Changes to an antibody Fv modelled against a glutaredoxin-like domain

The target was the glutaredoxin-like domain DUF836.

Target sequence: MNPGPLRLRLYGRIYCSLCTEMREQLDALSHQRGFQVDFIDIDDDDDLEDRYGELVPVLTDLHDREICHYHLDLSALDMFLSVQA

Starting heavy chain (HC) and light chain (LC), each numbered sequentially: VH: EVQLQESGPSLVKPSQTLSLTCSVTGDSKKGSSWSWIRKFPGNKLEYMGYIRRDGKKIYHPSLKSRISITRDTSKNQYYLQLNSVTTEDTATYYCARGSGEYWGQGTSVTVSS VL: DIVLTQSPATLSVTPGDSVSLSCRASQSVIDGLHWYQQKSHESPRLLIKYASELLSGIPSRFSGSGSGTDFTLSINSVETEDFGMYFCQQVHYDQVTFGGGTKLEIK

The predicted pose of the binder on its target:
């Protein structure tokens, strides 16, 4: 049984140029590297705003362990993906 | 249940300032972002802008020179000012939470001499 | 600027029919696409966020699919309460935009 694509979370805001940049970088890599990203708008939730408001964009796994924030860290992403294999 | 209610004038003369209030009642999360959206005759929707929980304001570029979104968190009220209106600003105005999770009932505003 | 094109502009159906409404983006919005319903004399109501996440309290006959530029809202077995306008909204870029809408009306 093949596992489904690995799912990641990206916490961000709509009006956030760093967030848009990371979404586009991740989209460009997602097919080749075998993952999907769920975007989560923190402006819709006070608890998320409290947790991530000064850190967005924040890329995490499904258990909210941080991979990187502000800018995409390819080394951190590749390290995370290699452990999942 | 969260409820949003827009209030303000239904008729405004050209060149005047349109001022609307969004009142939020019910069990709502404080500090969320709040948006203003308008619907023109012909069912075209325009996102006007929003105010973040931290007070930062983001406006549609075409409105930036004449729009102001403000709030009074102690009253749980959010405000829209649109300066120098023309007949092209005739629309139904909505406030909404976030990008559009919850919407108010809308208030119809006509700009006419 | 991101343009969202909805088709058809009007869809005439009989209750019980199943329908699909299309929203196409001028460039990729990944999954940053929401669907709204607006009935006559009511405010818009969010049905689906991020292309496919059905909001709590929305009937399961509604579903969303798609990614990138092509998105679909599906209604299985349309009910009389479903007639009205349907709008898509992109929330991926710094400028939130809406589609022109599809009117779902009784045949």
């Amino acid at each position: 049984m093949n596992p489904g694509p690995l799912r990641l979370r990206l916490y961000g805001r709509i009006y956030c140029s760093l967030c848009t940049e990371m979404r586009e970088q991740l989209d460009a890599l997602s097919h080749q590297r075998g993952f999907q990203v769920d975007f989560i708008d923190i402006d819709d939730d006070d608890d998320l705003e409290d947790r991530y408001g000064e850190l967005v964009p924040v890329l995490t796994d499904l258990h909210d362990r941080e991979i990187c924030h502000y800018h995409l860290d390819l080394s951190a992403l590749d390290m995370f993906l290699s452990v999942q294999a | 249940e969260v409820q949003l209610q827009e209030s303000g004038p239904s008729l405004v003369k050209p060149s005047q300032t349109l001022s609307l209030t969004c009142s939020v009642t019910g069990d709502s999360k404080k500090g969320s972002s709040w948006s203003w959206i308008r619907k023109f005759p012909g069912n075209k929707l325009e996102y006007m802008g929003y105010i973040r929980r931290d007070g930062k304001k983001i406006y549609h570029p075409s409105l930036k020179s004449r729009i102001s979104i403000t709030r009074d968190t102690s009253k749980n009220q959010y405000y829209l000012q649109l300066n120098s209106v023309t007949t092209e600003d005739t629309a139904t105005y909505y406030c909404a939470r976030g990008s559009g999770e919850y919407w108010g009932q809308g208030t119809s505003v006509t700009v006419s001499s | 600027d991101i343009v969202l094109t909805q088709s058809p502009a009007t869809l005439s159906v009989t209750p019980g029919d199943s329908v699909s409404l299309s929203c196409r983006a001028s460039q990729s919005v990944i999954d940053g696409l929401h669907w709204y319903q607006q009935k006559s004399h009511e405010s818009p109501r969010l049905l689906i966020k991020y292309a496919s996440e059905l909001l709590s309290g929305i009937p399961s006959r509604f579903s969303g699919s798609g990614s990138g530029t092509d998105f679909t809202l599906s209604i299985n077995s349309v009910e009389t309460e479903d007639f009205g306008m349907y709008f898509c909204q992109q929330v991926h870029y710094d400028q939130v935009t809406f589609g022109g809408g599809t009117k779902l009306e009784i045949k």

All structures and outcomes here were computed from predicted interfaces, and none was measured.

1. The first mutant had histidine in place of HC Glu101, a CDR-H3 residue whose negative charge sat close to target Asp44. The predicted effect on affinity was detrimental, and the starting design remained the baseline. Histidine only grazed Asp44. Removing a like-charge pair would ordinarily help, so the contacts did not explain this result.

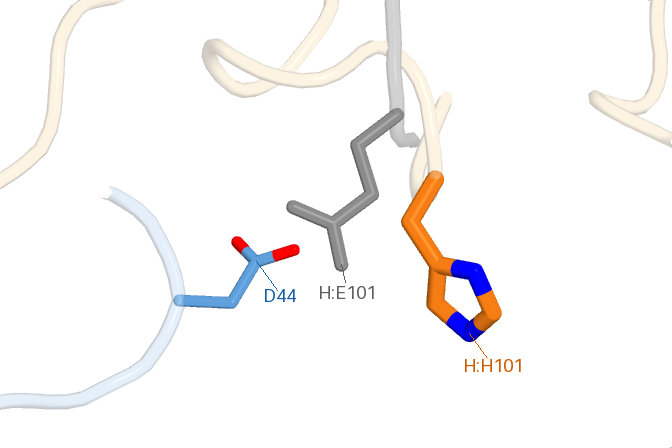
Histidine (orange, new) in place of HC Glu101 (gray, old) beside target Asp44 (blue), with the old binder laid onto the new pose. Each close-up shows one of several predicted models, with close polar atoms joined by dashes; some don't hold up in repeat predictions, and the text doesn't count them.

2. Serine went in place of LC Tyr50, which lay in CDR-L2 against Phe39 on a target strand. Per the model, this probably impaired recognition severely, and tyrosine stayed. The mutant could not be placed on the target with confidence, leaving no contacts to read. Plausibly, serine was too small to replace a ring resting on Phe39.

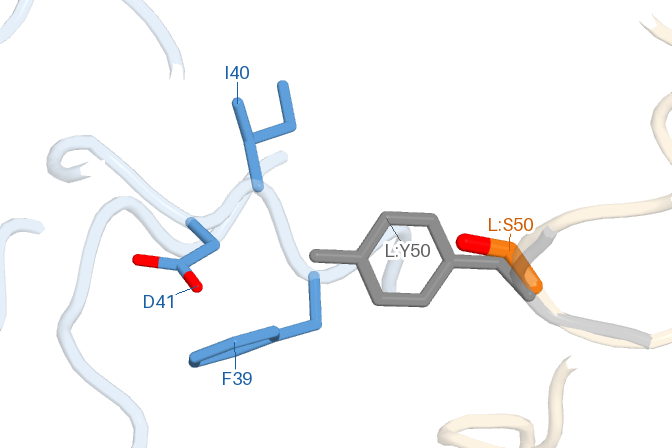
Serine in place of LC Tyr50 near target Phe39, Ile40 and Asp41, with the mutant laid onto the earlier pose.

3. Lysine was put in place of LC His92, which leaned from CDR-L3 onto Arg23 and Glu24 of a target helix. Computationally, the mutant bound less well than the baseline and was dropped. Lysine formed a salt bridge with Glu24, and backbone hydrogen bonds appeared from LC Lys92 to target Thr20 and from LC Asp94 to target Tyr15. The packing on Arg23 vanished, however, suggesting that a flexible, positive side chain suited this surface less than a ring.

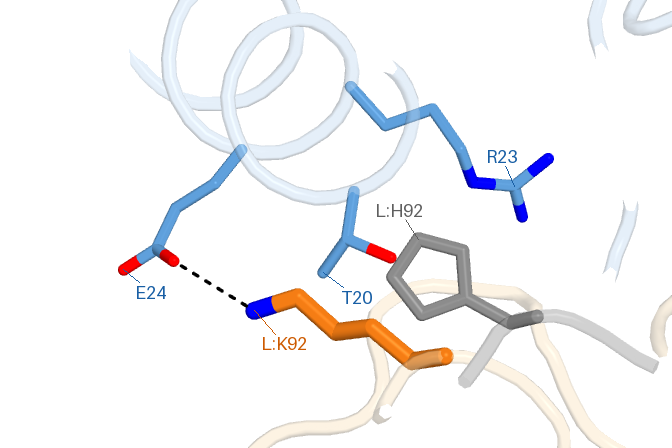
Lysine in place of LC His92, with target Thr20, Arg23 and Glu24.

4. This mutant combined alanine in place of HC Ser33, which touched target Asp43 from CDR-H1, with phenylalanine in place of LC His92, over target Arg23 and Glu24. The expected effect on affinity was beneficial, and both changes entered the baseline. HC Ala33 kept its contact and added a backbone-to-backbone hydrogen bond with Asp43, while HC Tyr50 reached target Ile14. LC Phe92 covered Thr20, Arg23 and Glu24, its backbone bonding to Thr20. The ring probably suited the aliphatic parts of those side chains, though neither change could be credited alone.

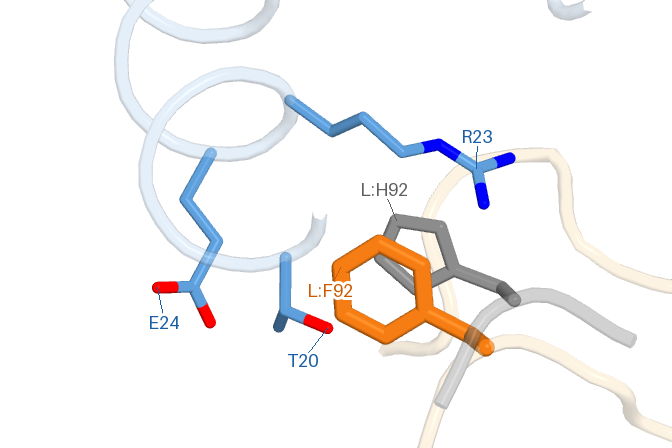
Phenylalanine in place of LC His92, with target Thr20, Arg23 and Glu24.

5. Next came serine in place of LC Asp94, a CDR-L3 residue resting against Tyr15 in a target loop. The model suggested impaired recognition, so aspartate was retained. Serine still touched Tyr15, but LC Val96 lost its backbone hydrogen bond to that residue and HC Tyr50 left Ile14. Aspartate may have helped seat the target loop between the two chains.

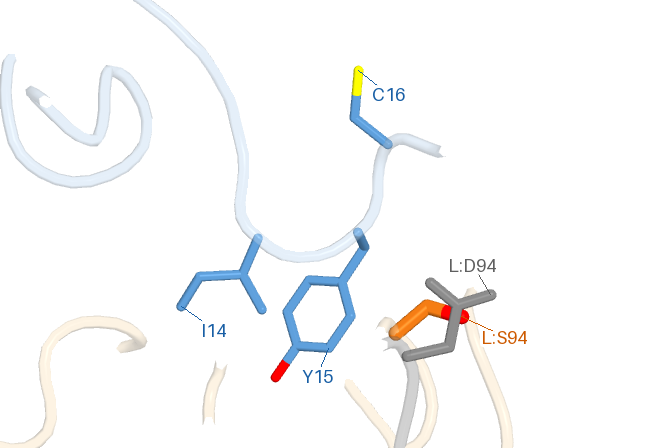
Serine in place of LC Asp94, with target Ile14, Tyr15 and Cys16.

6. Histidine was introduced in place of HC Gly98, in CDR-H3, which only brushed target Asp43 and Asp44. In the computation, this mutant bound more favorably and became the baseline. The imidazole packed against target Ile14 and Asp43 and hydrogen-bonded to Asp41, apparently filling vacant space with a group suited to both greasy and acidic neighbors. HC Ser32 gained a hydrogen bond to Asp46, and HC Tyr50 and Arg52 closed on Asp43. Some contacts slipped, including the hydrogen bond from HC Ser99 to Asp44.

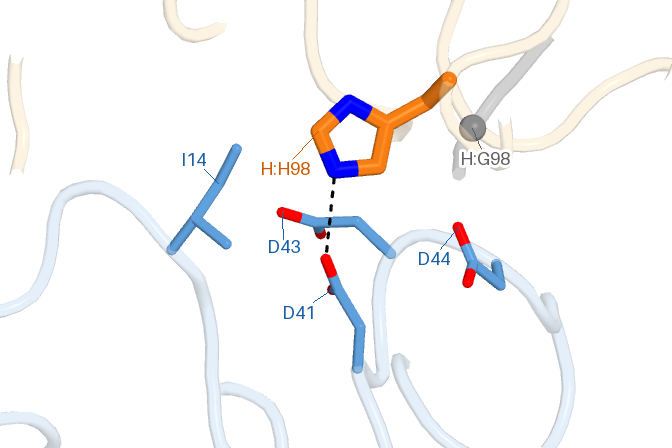
Histidine in place of HC Gly98, with target Ile14, Asp41, Asp43 and Asp44.

7. Valine went in place of HC Ala33, by then in only marginal contact with target Asp43. Essentially no effect on affinity was expected, and the baseline kept alanine. Valine was just as marginal. HC Arg53 picked up packing on target Glu49, while HC Arg52 left Asp43 and LC Asp94 lost a bond to the Tyr15 backbone. The extra bulk seemed tolerated but unused.

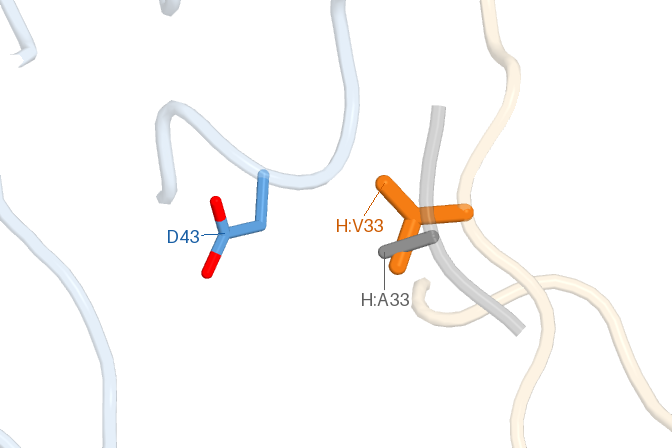
Valine in place of HC Ala33, with target Asp43.

8. Two changes came together: tyrosine in place of HC Lys30, at the fringe of target Asp46, and asparagine in place of LC Ile30, which lay in CDR-L1 against target Glu24 and Asp27. Per the model, recognition probably suffered badly, and neither was kept. Tyrosine remained peripheral, and asparagine held only Asp27. Reduced packing on the helix, or one less positive charge near an acidic patch, could have been responsible.

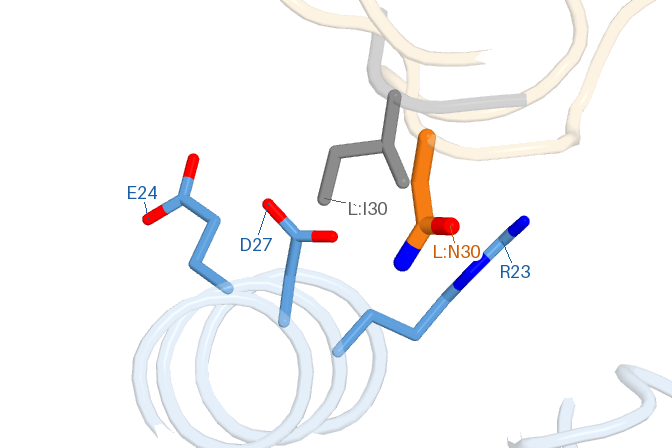
Asparagine in place of LC Ile30, with target Arg23, Glu24 and Asp27.

9. Glutamate was tried in place of LC Asp94, which in this baseline packed on target Tyr15 and hydrogen-bonded to the backbone of Tyr15 and Cys16. Computationally, the mutant compared unfavorably with the baseline and was set aside. Glutamate kept the packing and its own backbone bond, but lost both side-chain bonds. HC Tyr50 and His98 came off target Ile14, although LC Val91 gained it. With serine also disfavored, both the carboxylate and its exact reach probably mattered.

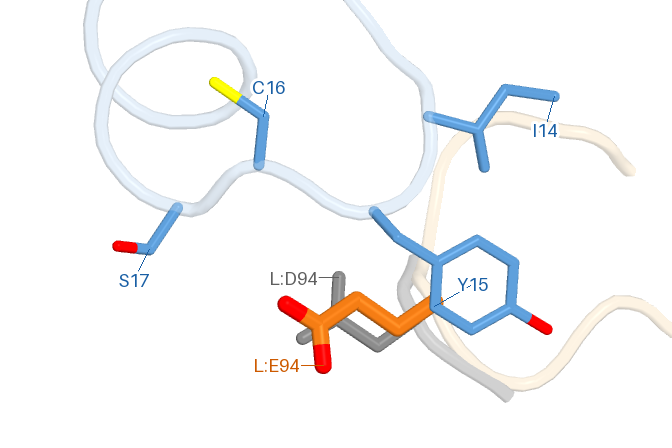
Glutamate in place of LC Asp94, with target Ile14, Tyr15, Cys16 and Ser17.

10. Asparagine went in place of HC Tyr50, a CDR-H2 residue that packed on target Ile14, Tyr15 and Asp43 and hydrogen-bonded to the last. The predicted effect on affinity was negligible, and the baseline stood. Asparagine made no lasting contact, and LC Val96 lost its bond to Tyr15, while HC Arg53 gained packing on Glu49. The contacts did not explain why so much could be given up so cheaply.

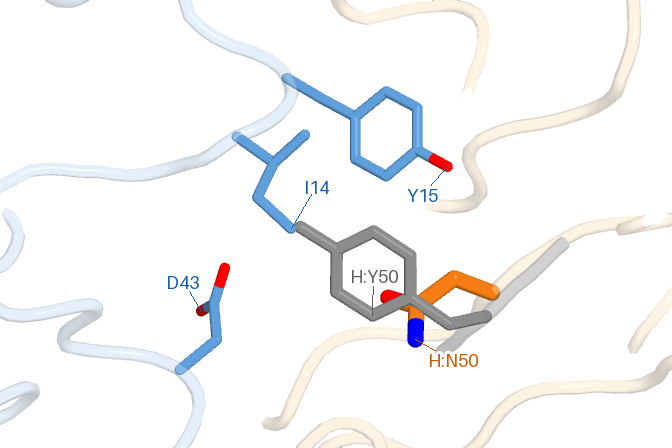
Asparagine in place of HC Tyr50, with target Ile14, Tyr15 and Asp43.

11. This mutant had proline in place of HC Ser99, which touched target Asp44 and bonded to it through the backbone, and serine in place of LC Phe92, which covered target Thr20, Arg23 and Glu24. The model pointed to sharply impaired recognition, and both were discarded. Proline, lacking an amide hydrogen, lost the bond, and serine retained only a backbone bond to Thr20. Either loss might have outweighed a new salt bridge between LC Lys49 and Asp44.

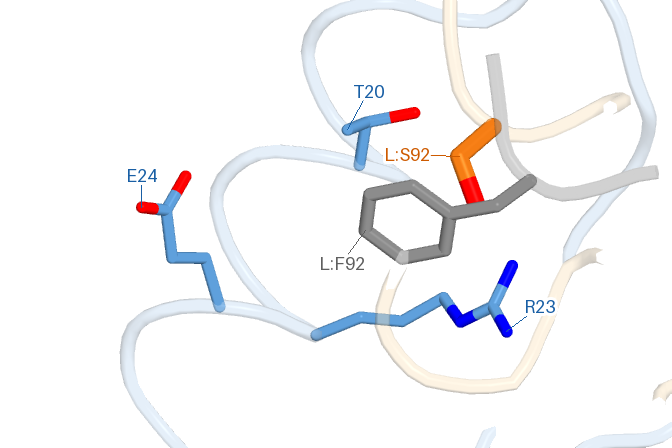
Serine in place of LC Phe92, with target Thr20, Arg23 and Glu24.

12. Threonine was put in place of LC Val91, a CDR-L3 residue just within reach of target Ile14 and Arg23. Computationally, it bound favorably compared with the baseline and was carried forward. Threonine merely skimmed Ile14, and LC Asp94 lost a bond to the Tyr15 backbone, so the contacts offered no explanation. A polar side chain of similar shape may simply have suited this position better.

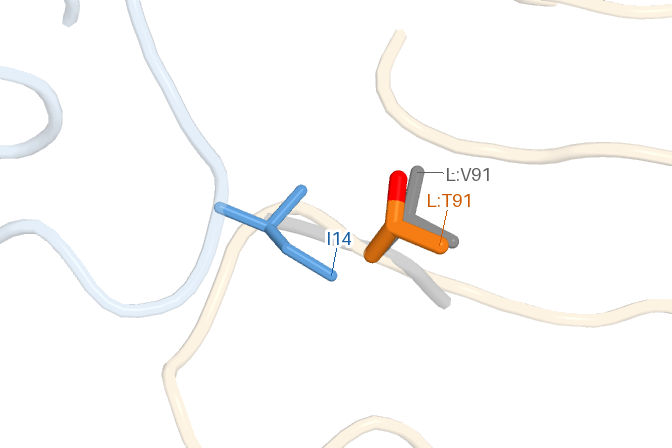
Threonine in place of LC Val91, with target Ile14.

13. Glycine went in place of HC Ser32, in CDR-H1, which hydrogen-bonded to target Asp46 through both backbone and hydroxyl. The expected effect on affinity was detrimental, so serine stayed. Glycine made neither bond, and HC Arg53 lost its bond to the Asp46 backbone. The hydroxyl probably helped anchor this carboxylate, and glycine may also have loosened the loop.

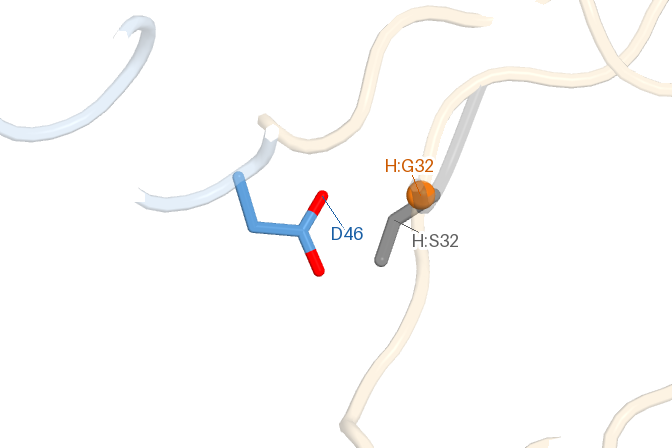
Glycine in place of HC Ser32, with target Asp46.

14. Tyrosine in place of HC Ile58 was paired with threonine in place of LC Asp94. Both original residues lay against target Tyr15, the aspartate also bonding to it through its backbone. Per the model, recognition was probably much impaired, and the baseline was unchanged. Both new residues touched Tyr15, but that bond disappeared, as did the salt bridge from HC Arg53 to target Glu49. This fitted the earlier losses on replacing Asp94, though the bulkier tyrosine may have contributed.

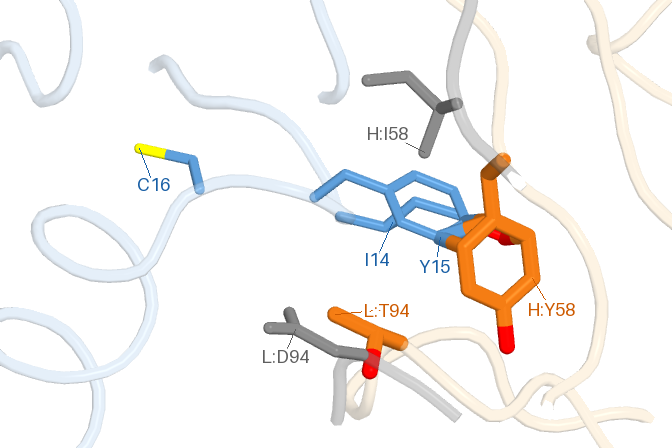
Threonine in place of LC Asp94 and tyrosine in place of HC Ile58, with target Ile14, Tyr15 and Cys16.

15. Tyrosine went in place of HC Gly31, on the edge of target Asp44 and Asp46, and histidine in place of LC Tyr50, against target Phe39. In the computation, the mutant bound comparably to the baseline and was not adopted. The new tyrosine stayed peripheral, and histidine touched Phe39 only lightly. Set beside the serine result, this hinted that a smaller ring could serve at LC position 50, although the two changes might have offset each other.

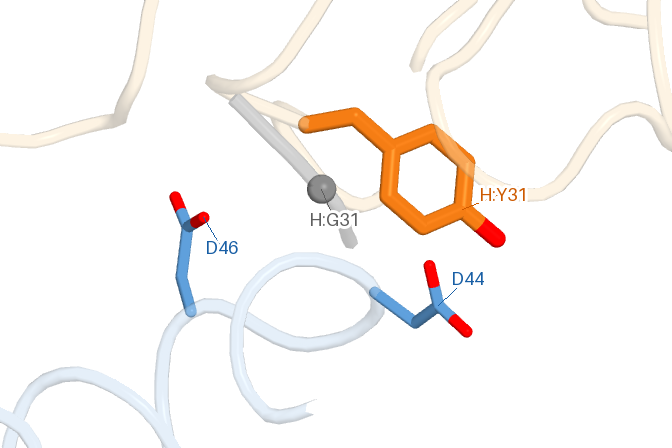
Tyrosine in place of HC Gly31, with target Asp44 and Asp46.

16. Valine in place of HC Lys29, which grazed target Asp46, accompanied lysine in place of HC His98, which packed on target Ile14 and Asp43 and bonded to Asp41. The predicted effect on affinity was strongly detrimental, and neither change was kept. Valine had no stable contact, and HC Arg53 lost its salt bridge to Asp46. HC Lys98 preserved the packing and formed salt bridges with Asp41 and Asp44. Burying its charge may have been costly, but the changes could not be separated.

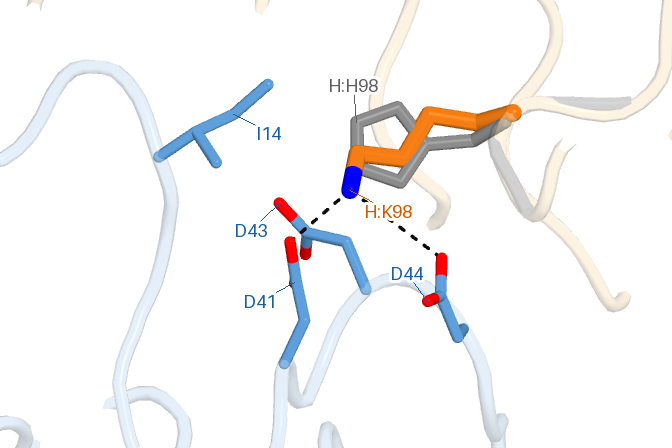
Lysine in place of HC His98, with target Ile14, Asp41, Asp43 and Asp44.

The best design overall was mutant 12, carrying HC Ala33 and His98 with LC Thr91 and Phe92. It was predicted to bind far better than the starting design, with a confidently modelled interface.

Final sequences: VH: EVQLQESGPSLVKPSQTLSLTCSVTGDSKKGSAWSWIRKFPGNKLEYMGYIRRDGKKIYHPSLKSRISITRDTSKNQYYLQLNSVTTEDTATYYCARHSGEYWGQGTSVTVSS VL: DIVLTQSPATLSVTPGDSVSLSCRASQSVIDGLHWYQQKSHESPRLLIKYASELLSGIPSRFSGSGSGTDFTLSINSVETEDFGMYFCQQTFYDQVTFGGGTKLEIK

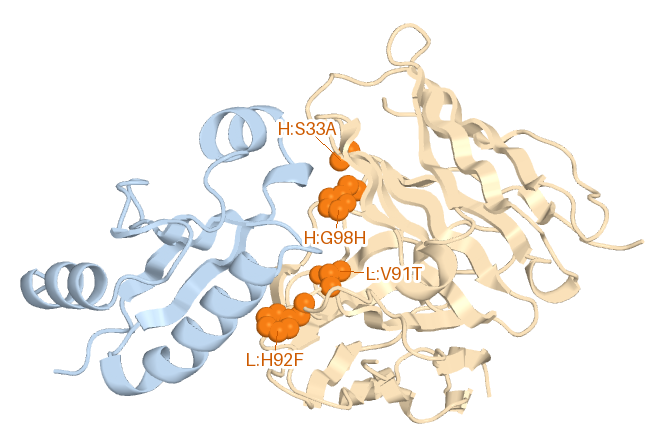
The final complex, with the target pale blue, the binder pale orange and the side chains that differ from the start as orange spheres.

On the target's acidic face, the predictions favored histidine at HC 98, between Ile14, Asp41 and Asp43, and serine at HC 32, bonding to Asp46. HC Arg53, never varied, bridged Asp46, Glu49 and Asp50. Against the target's Tyr15 loop they favored aspartate at LC 94, with threonine nearby at LC 91. Rings appeared to suit LC 92, over target Thr20, Arg23 and Glu24, and LC 50, by target Phe39. HC 33 accepted alanine or valine, and HC Tyr50 was replaceable by asparagine despite its contacts.

The predictions argued against shrinking the two LC rings to serine, replacing LC Asp94 even with glutamate, removing the HC Ser32 side chain, or putting histidine at HC 101. Charge matching alone was a poor guide: both mutants that added a lysine gained salt bridges, yet were predicted to bind less well.